# Strand, helix and loop contacts of a minibinder against a bacterial transposase

The starting design was a 91-residue minibinder that laid its first strand alongside a strand of its target, a putative bacterial transposase. All structures and binding changes described here came from computational assessment of predicted interfaces, not from measurement.

Target sequence: MARMARVVIPNYPHHITQRGNRRQETFFIGDDYQAYISLLSNAKKQAGIDVWAYCLMPNHVHLVVVPEHEDSLAVFFRAAHRQYTRRINVREGWRGHLWQERFHSFVMDETYLLGKRPVNPS

Starting binder: PPKKYVAFIKIKGLKDVRILEREVEKQVKIVEKKYGLKVKARIVKNKDGDYEVFFKVVTSNLEKADKGLMEKLKALSLFAKNLDLDLFLPQ

Folding the sequences together gives this model.
Amino acid sequence: MARMARVVIPNYPHHITQRGNRRQETFFIGDDYQAYISLLSNAKKQAGIDVWAYCLMPNHVHLVVVPEHEDSLAVFFRAAHRQYTRRINVREGWRGHLWQERFHSFVMDETYLLGKRPVNPS
Amino acid sequence: PPKKYVAFIKIKGLKDVRILEREVEKQVKIVEKKYGLKVKARIVKNKDGDYEVFFKVVTSNLEKADKGLMEKLKALSLFAKNLDLDLFLPQ
């Protein structure tokens, strides 16, 4: 299997993680969490995403989302993370990428959801 | 300095919120005792009739907050499975 393409299976939940660049924080003040959540909410209908869960840490995010289409993940995170990055960069006077590379995604099935995989999140 | 951590989970198909309220309270107490955290939780019903659970932790201990929130999400996934409800969680 080519490692260039990310597997997206429509209508199945996907576990998403993405970290800040060089372990940099991505949320600095309480309003940042609310802004990020609002950007997710704005992006989900357009992209065809249902958000089932998230966990927002100062320097990374975990999400569980269900895409309707093969491109829904890319459309969703491009919209939300680009706008969030712009917000932070303008406020802080920064340029460049807030997030490390692209998001990581993993398809979740019923066995995974029931805790068969013994994995601690980082 | 203390940092804020937030988590969210959607629970579908639940008819009686009181069962969820009891489980959330139980899991908050377990995590608070195990990790020495203070956890605030809130349950709301969304427009689709699903229940949304929000967690908030303010702490200077990043590792404990990460572990504590992820354990809470796993415990609620097990709770939903035991009630034969639609749910998911990251491991």

Binder residues V6, F8 and K10 formed backbone hydrogen bonds with target L56, Y54 and W52, respectively, and salt bridges to target E25 and D50 flanked this pairing. The binder's second helix lay over target C55 and M57, while its C-terminal loop reached target W52, V64 and L113.

## The paired strand and its supports

Round 1 combined F8I with A65M. Binder F8 had rested against target W52, A53 and Y54, whereas A65 only grazed target M57. Predicted affinity fell sharply relative to the start. No reliable binding arrangement emerged, and the loss could not be assigned to either substitution.

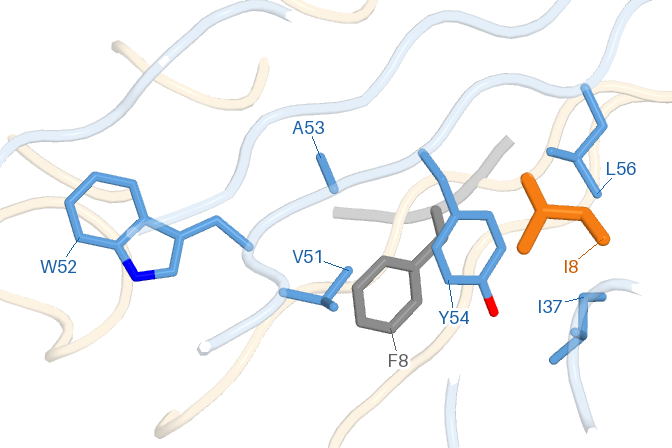
F8I beside target W52, A53 and Y54, with the old side chain in gray, the new one in orange and target residues in blue. Only one of the repeated predictions is pictured each time, with dashes for its possible hydrogen bonds; the description keeps to bonds found in a majority of the models.

Round 2 paired V6I, at a valine touching target Y33 and L56, with F8G. The variant was predicted to leave the binder less able to bind. The binder shifted, I6 added contact with target Y54, and G8 kept only its backbone hydrogen bond. Loss of the ring's packing was the likely cost.

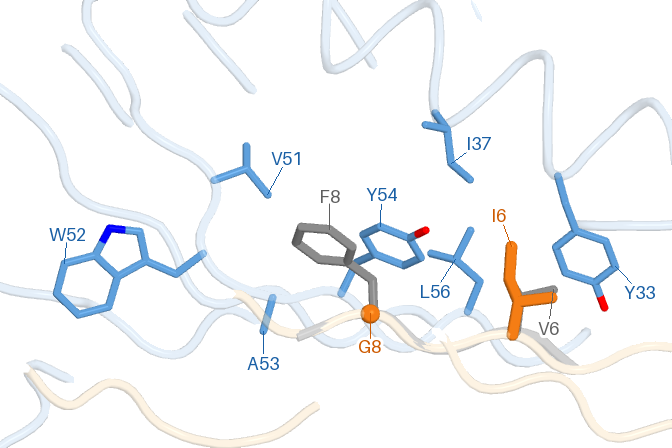
V6I and F8G with target Y33, W52, Y54 and L56.

Round 3 introduced L69K and L87E, replacing one leucine that covered target C55 and M57 and another that brushed target L113. With these made, the binder was expected to bind far worse. It could not be placed with confidence, possibly because one or both new charges faced nonpolar surface.

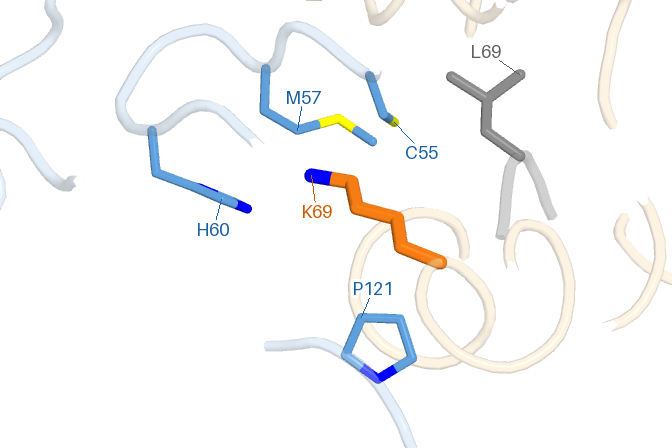
L69K overlaid on the earlier pose, near target C55, M57 and H60.

In round 4, F8A alone removed the ring from target W52, A53 and Y54. Computed affinity diminished. A8 still touched and hydrogen-bonded to target Y54, and in a shifted pose binder D66 gained hydrogen bonds to target H60 and H62. These apparently could not compensate for shrinking a broad aromatic side chain to a methyl group.

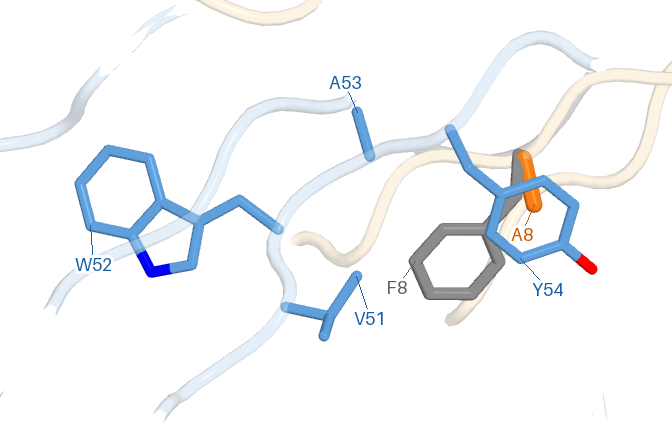
F8A with target V51, W52, A53 and Y54.

Round 5 made A7P, at an alanine lying against target C55, and L89V, at a leucine skimming target M108 and L113. The variant was predicted to be much less able to bind and had no dependable pose. Proline constrains the backbone and may have distorted the paired strand, although its effect was not isolated.

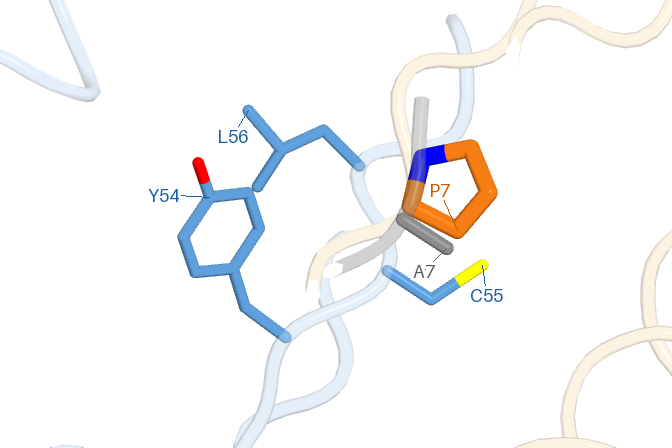
A7P next to target Y54, C55 and L56.

## Strand side chains and the C-terminal loop

Round 6 joined V6I with K10G. Beyond its backbone pairing, binder K10 had formed a salt bridge with target D50, hydrogen-bonded to target V51 and leaned on target W52. With both substitutions, the binder was expected to bind far worse. Its placement was uncertain, but glycine would remove the charge pair and could loosen the end of the strand.

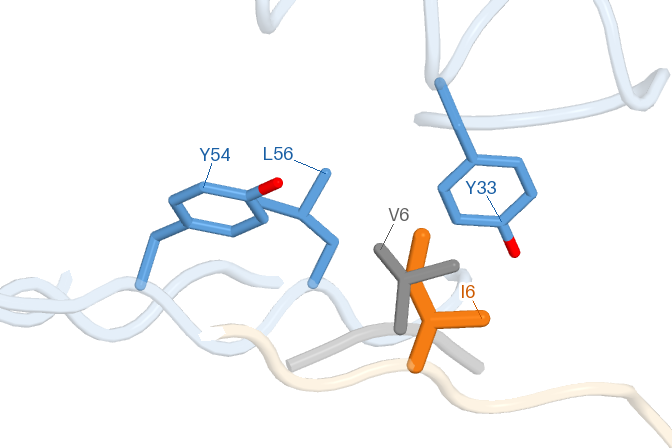
V6I among target Y33, Y54 and L56.

Round 7 combined F8I in the strand with P90W and Q91M. Binder P90 had sat against target H15 and V64, and Q91 had scarcely reached target Y112. Modelled affinity dropped steeply. Without a credible complex, the exchange of the ring could not be separated from the added bulk in the tail.

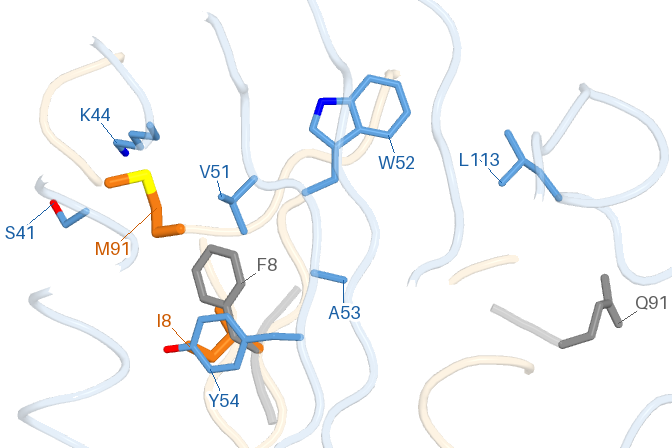
F8I and Q91M overlaid on the earlier pose, with target W52, Y54 and L113.

Round 8 enlarged consecutive strand residues through Y5W, V6Y and A7R. The originals had covered target Y33 and the stretch from C55 to P58. This variant was predicted to be far less able to bind, and no trustworthy pose resulted. Crowding between the paired strands was a plausible cause.

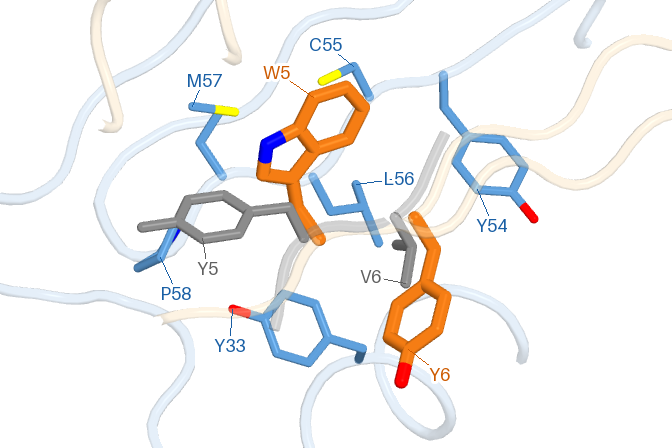
Y5W and V6Y with target Y33, L56, M57 and P58.

In round 9, K10G removed the lysine paired with target D50, while F88Q replaced a ring nestled among target W52, A53, V64 and L113. Once these were made, binding was expected to be worse. The new contacts were unresolved; the lost salt bridge and the lost hydrophobic packing could each have contributed.

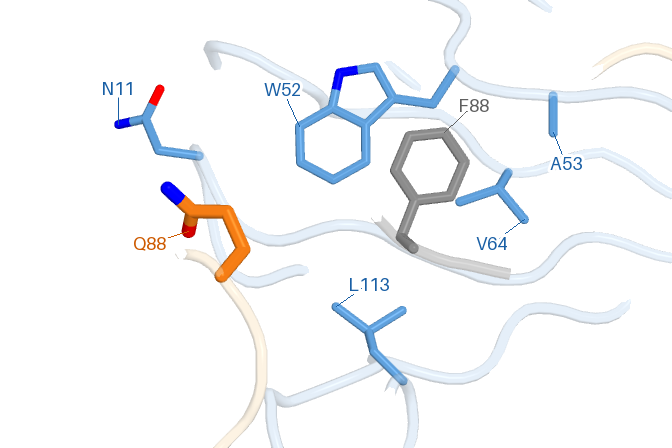
F88Q overlaid on the earlier pose, among target W52, A53, V64 and L113.

Round 10 tested A7S alone, at the methyl group facing target C55. Predicted affinity declined, and the binder had no well-defined position. Since serine adds only a hydroxyl, the result suggested a close, nonpolar fit, consistent with the earlier variants carrying proline or arginine here.

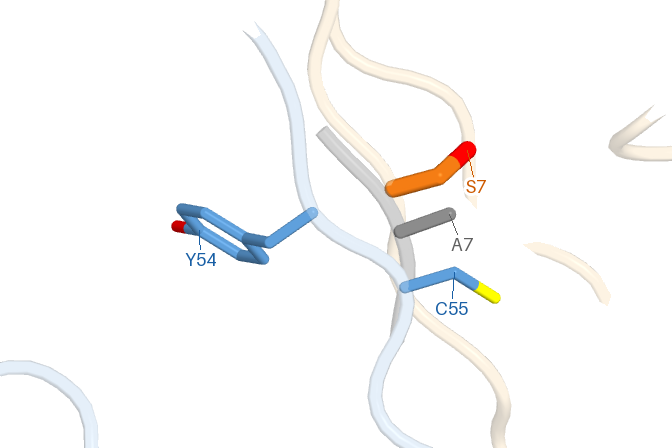
A7S beside target Y54 and C55.

Round 11 combined A65M and L87R, at residues in marginal contact with target M57 and L113, respectively. The variant was predicted to leave the binder much less able to bind. No reliable complex was obtained, and the sparse original contacts did not explain so large a loss.

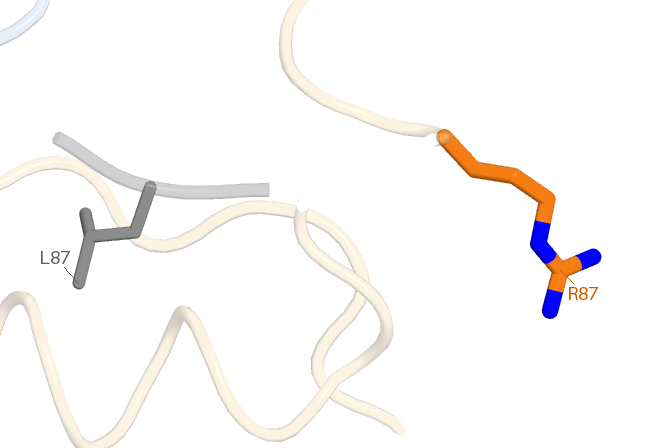
L87R overlaid on the earlier pose, with no target residue near enough to be drawn.

Round 12 applied F8G by itself, deleting the side chain that met target W52, A53 and Y54. With this substitution, the binder was expected to bind worse. The pose moved and G8 retained just the backbone bond to target Y54, implying that strand pairing did not replace the ring's packing. The starting design remained the current lead.

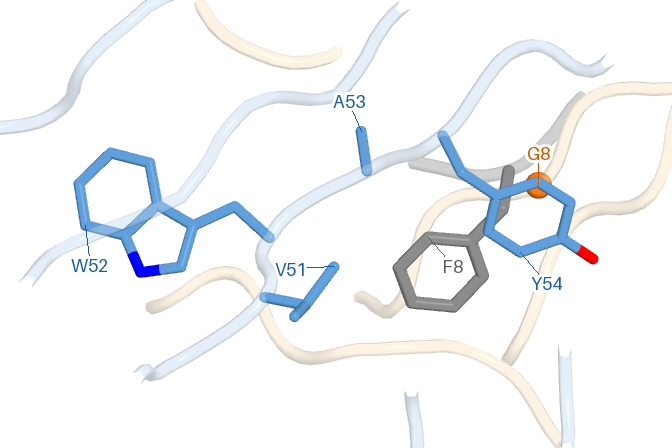
F8G with target V51, W52, A53 and Y54.

## The strand and the second helix

Round 13 coupled V6I, beside target Y33 and L56, with D66E, at an aspartate resting on target M57. Predicted affinity improved over the current lead, and both substitutions were carried forward. In an adjusted pose, E66 kept that contact and hydrogen-bonded to target H60 and H62, while I6 retained target Y33 and its backbone bond. Binder L69 left target M57, and P90 moved onto target Y12 and P13. Glutamate's longer reach probably suited the histidines, although neither substitution was tested alone.

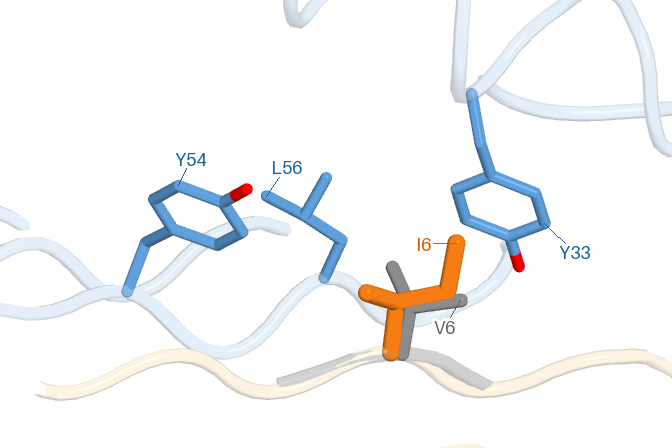
V6I with target Y33, Y54 and L56.

Round 14 made F8L in the new lead, again replacing the ring against target W52, A53 and Y54. The variant was predicted to be far less able to bind and could not be reliably positioned. Hydrophobicity alone thus seemed insufficient: a branched side chain may fit poorly where a flat ring lies comfortably.

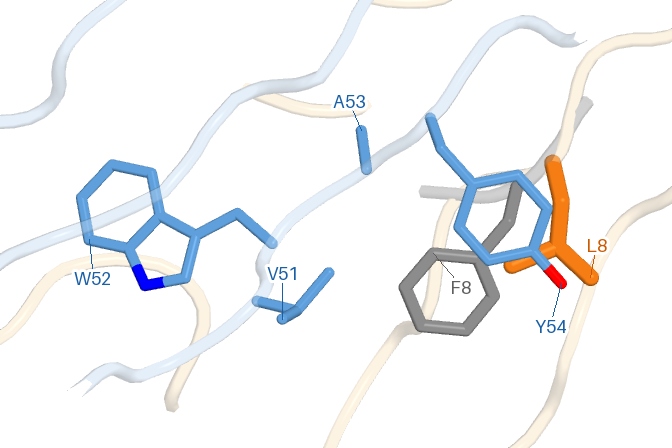
F8L beside target W52, A53 and Y54.

Round 15 introduced I9V, K10H and P90I. Binder I9 had touched target A53, K10 had paired with target D50, and P90 lay along target N11, Y12 and P13. With these made, binding was expected to be much worse. No convincing pose remained. Histidine, shorter than lysine and mostly neutral, probably could not sustain the salt bridge, though the other substitutions may also have mattered.

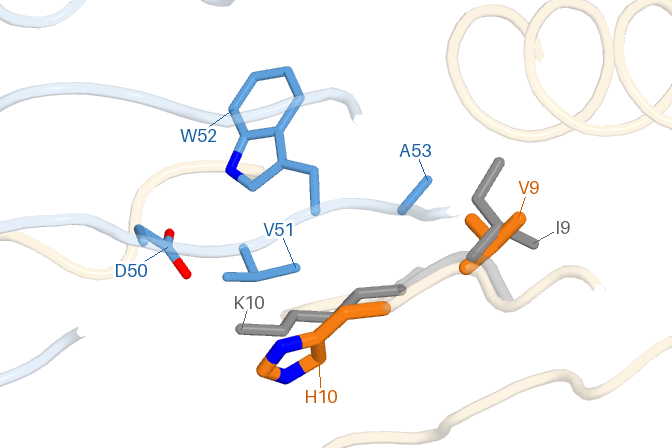
K10H and I9V with target D50, V51, W52 and A53.

Round 16 combined E66I, L73F and L87Y. Binder E66 had engaged target M57, H60 and H62; L73 lightly touched target Y54 and C55, as L87 did target W52. Computed affinity fell far below that of the current lead, with no dependable pose. Isoleucine's side chain cannot hydrogen-bond to the histidines, and a ring at position 73 might have crowded the helix.

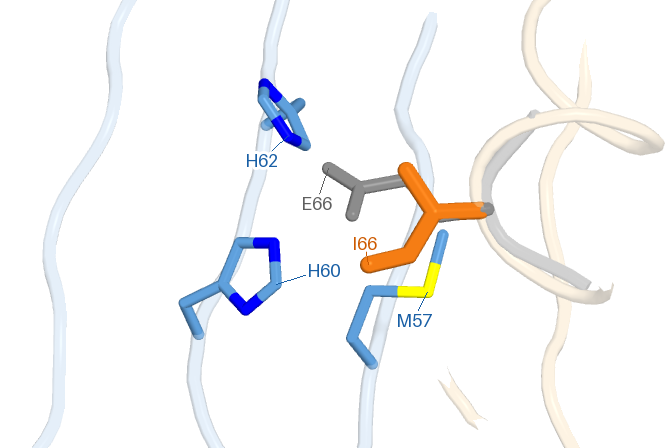
E66I overlaid on the earlier pose, near target M57, H60 and H62.

## The rim of the interface

Round 17 examined L87Y alone, at the leucine grazing target W52. The variant was predicted to be better able to bind and became the current lead. Y87 itself only brushed target P13 and W52, but its neighbours rearranged: binder D86 met target W52, F88 exchanged target W52 for A53 and M108, and P90 left target Y12 and P13. The benefit may therefore have been indirect, and the preceding loss probably involved E66I, L73F or both.

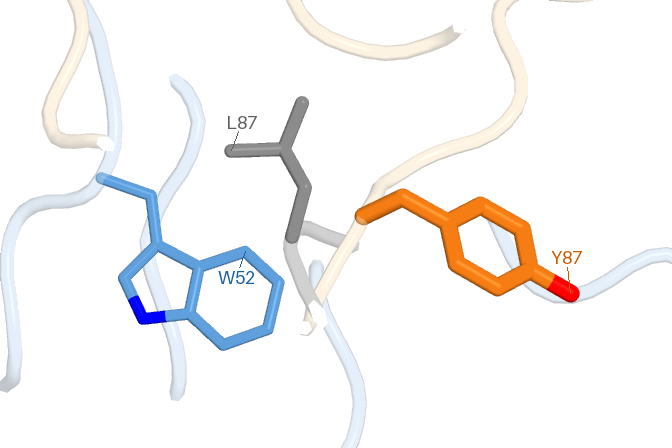
L87Y beside target W52.

Round 18 made Y5S, S77I and the reversion Y87L. Binder Y5 had covered target M57 and P58, S77 had no consistent partner, and Y87 skirted target P13 and W52. With all three made, the binder was expected to bind better, and they were carried forward. The pose shifted so that I77 met target L113 and L87 settled on target W52. S5 kept target M57, while binder L62 reached target P58, K74 reached target Y112 and I6 regained packing with target L56. Binder K10, K12 and D86 lost their packing against target W52. Broader nonpolar contact along the helix was a plausible explanation, but no single substitution could be credited.

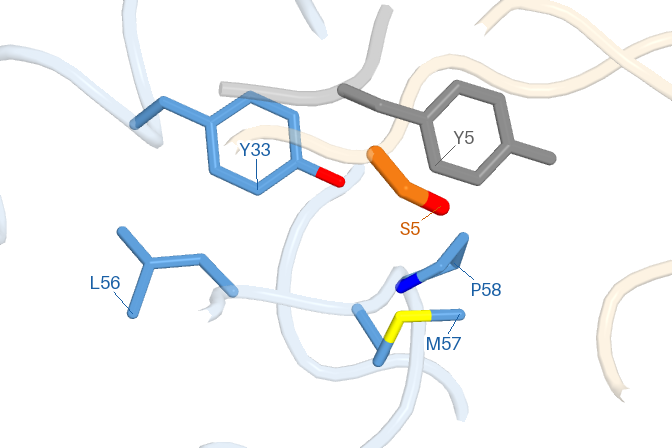
Y5S with target Y33, L56, M57 and P58.

Round 19 tested A65L, at the alanine just within reach of target M57. Predicted affinity diminished greatly versus the current lead. L65 did pack against that methionine and binder K81 met target E110, but M70 lost target C55. Extra bulk may have disturbed the seating of the helix, which would also fit both variants containing A65M.

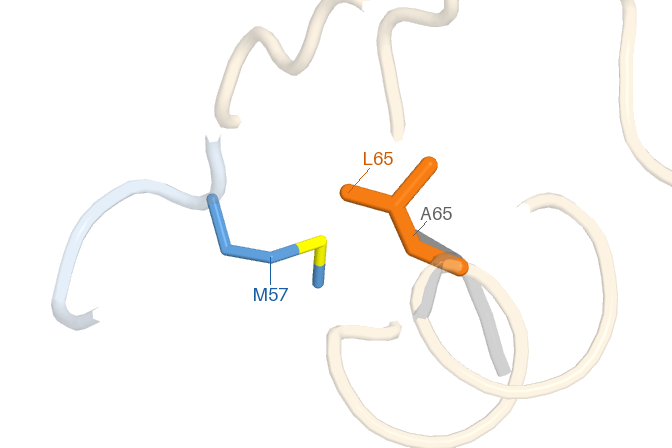
A65L next to target M57.

## The interface as a whole

The best design was that of round 18, which carried Y5S, V6I, D66E and S77I and was predicted to bind far better than the start, through a confidently modelled interface.

Final binder: PPKKSIAFIKIKGLKDVRILEREVEKQVKIVEKKYGLKVKARIVKNKDGDYEVFFKVVTSNLEKAEKGLMEKLKALILFAKNLDLDLFLPQ

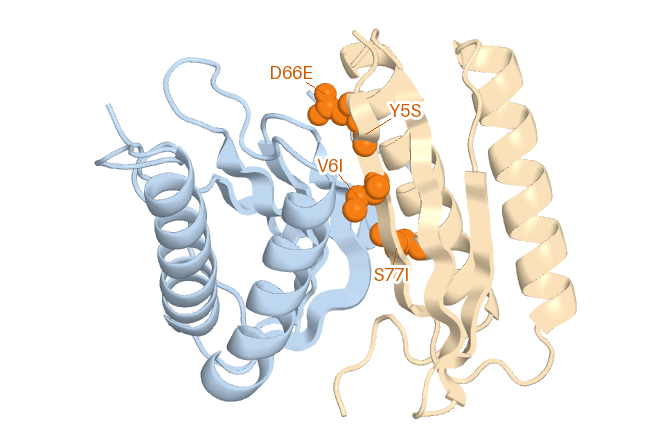
The final complex, with the target in pale blue, the binder in pale orange and side chains that differ from the start as orange spheres.

The predictions favored a binder strand paired with target W52, Y54 and L56. Along it, they preferred valine or isoleucine at position 6 against target Y33, alanine at 7 against target C55, and phenylalanine at 8 against target A53 and Y54, with the last two supported by single substitutions. Lysines at binder positions 3 and 10 matched target E25 and D50.

On the helix, the favored design offered glutamate at 66 to target H60 and H62, nonpolar residues at 69 and 70 to target C55, and aliphatic residues at 77 and 78 to target L113. In the loop it kept F88 against target W52 and L113, while position 87 accepted leucine or tyrosine according to context. The predictions argued against small or aliphatic residues at binder position 8, serine at 7 and bulk at 65. Less directly, through combined substitutions, they also disfavored proline within the strand, charges at 69 or 87, and loss of the binder's K10, E66 or F88.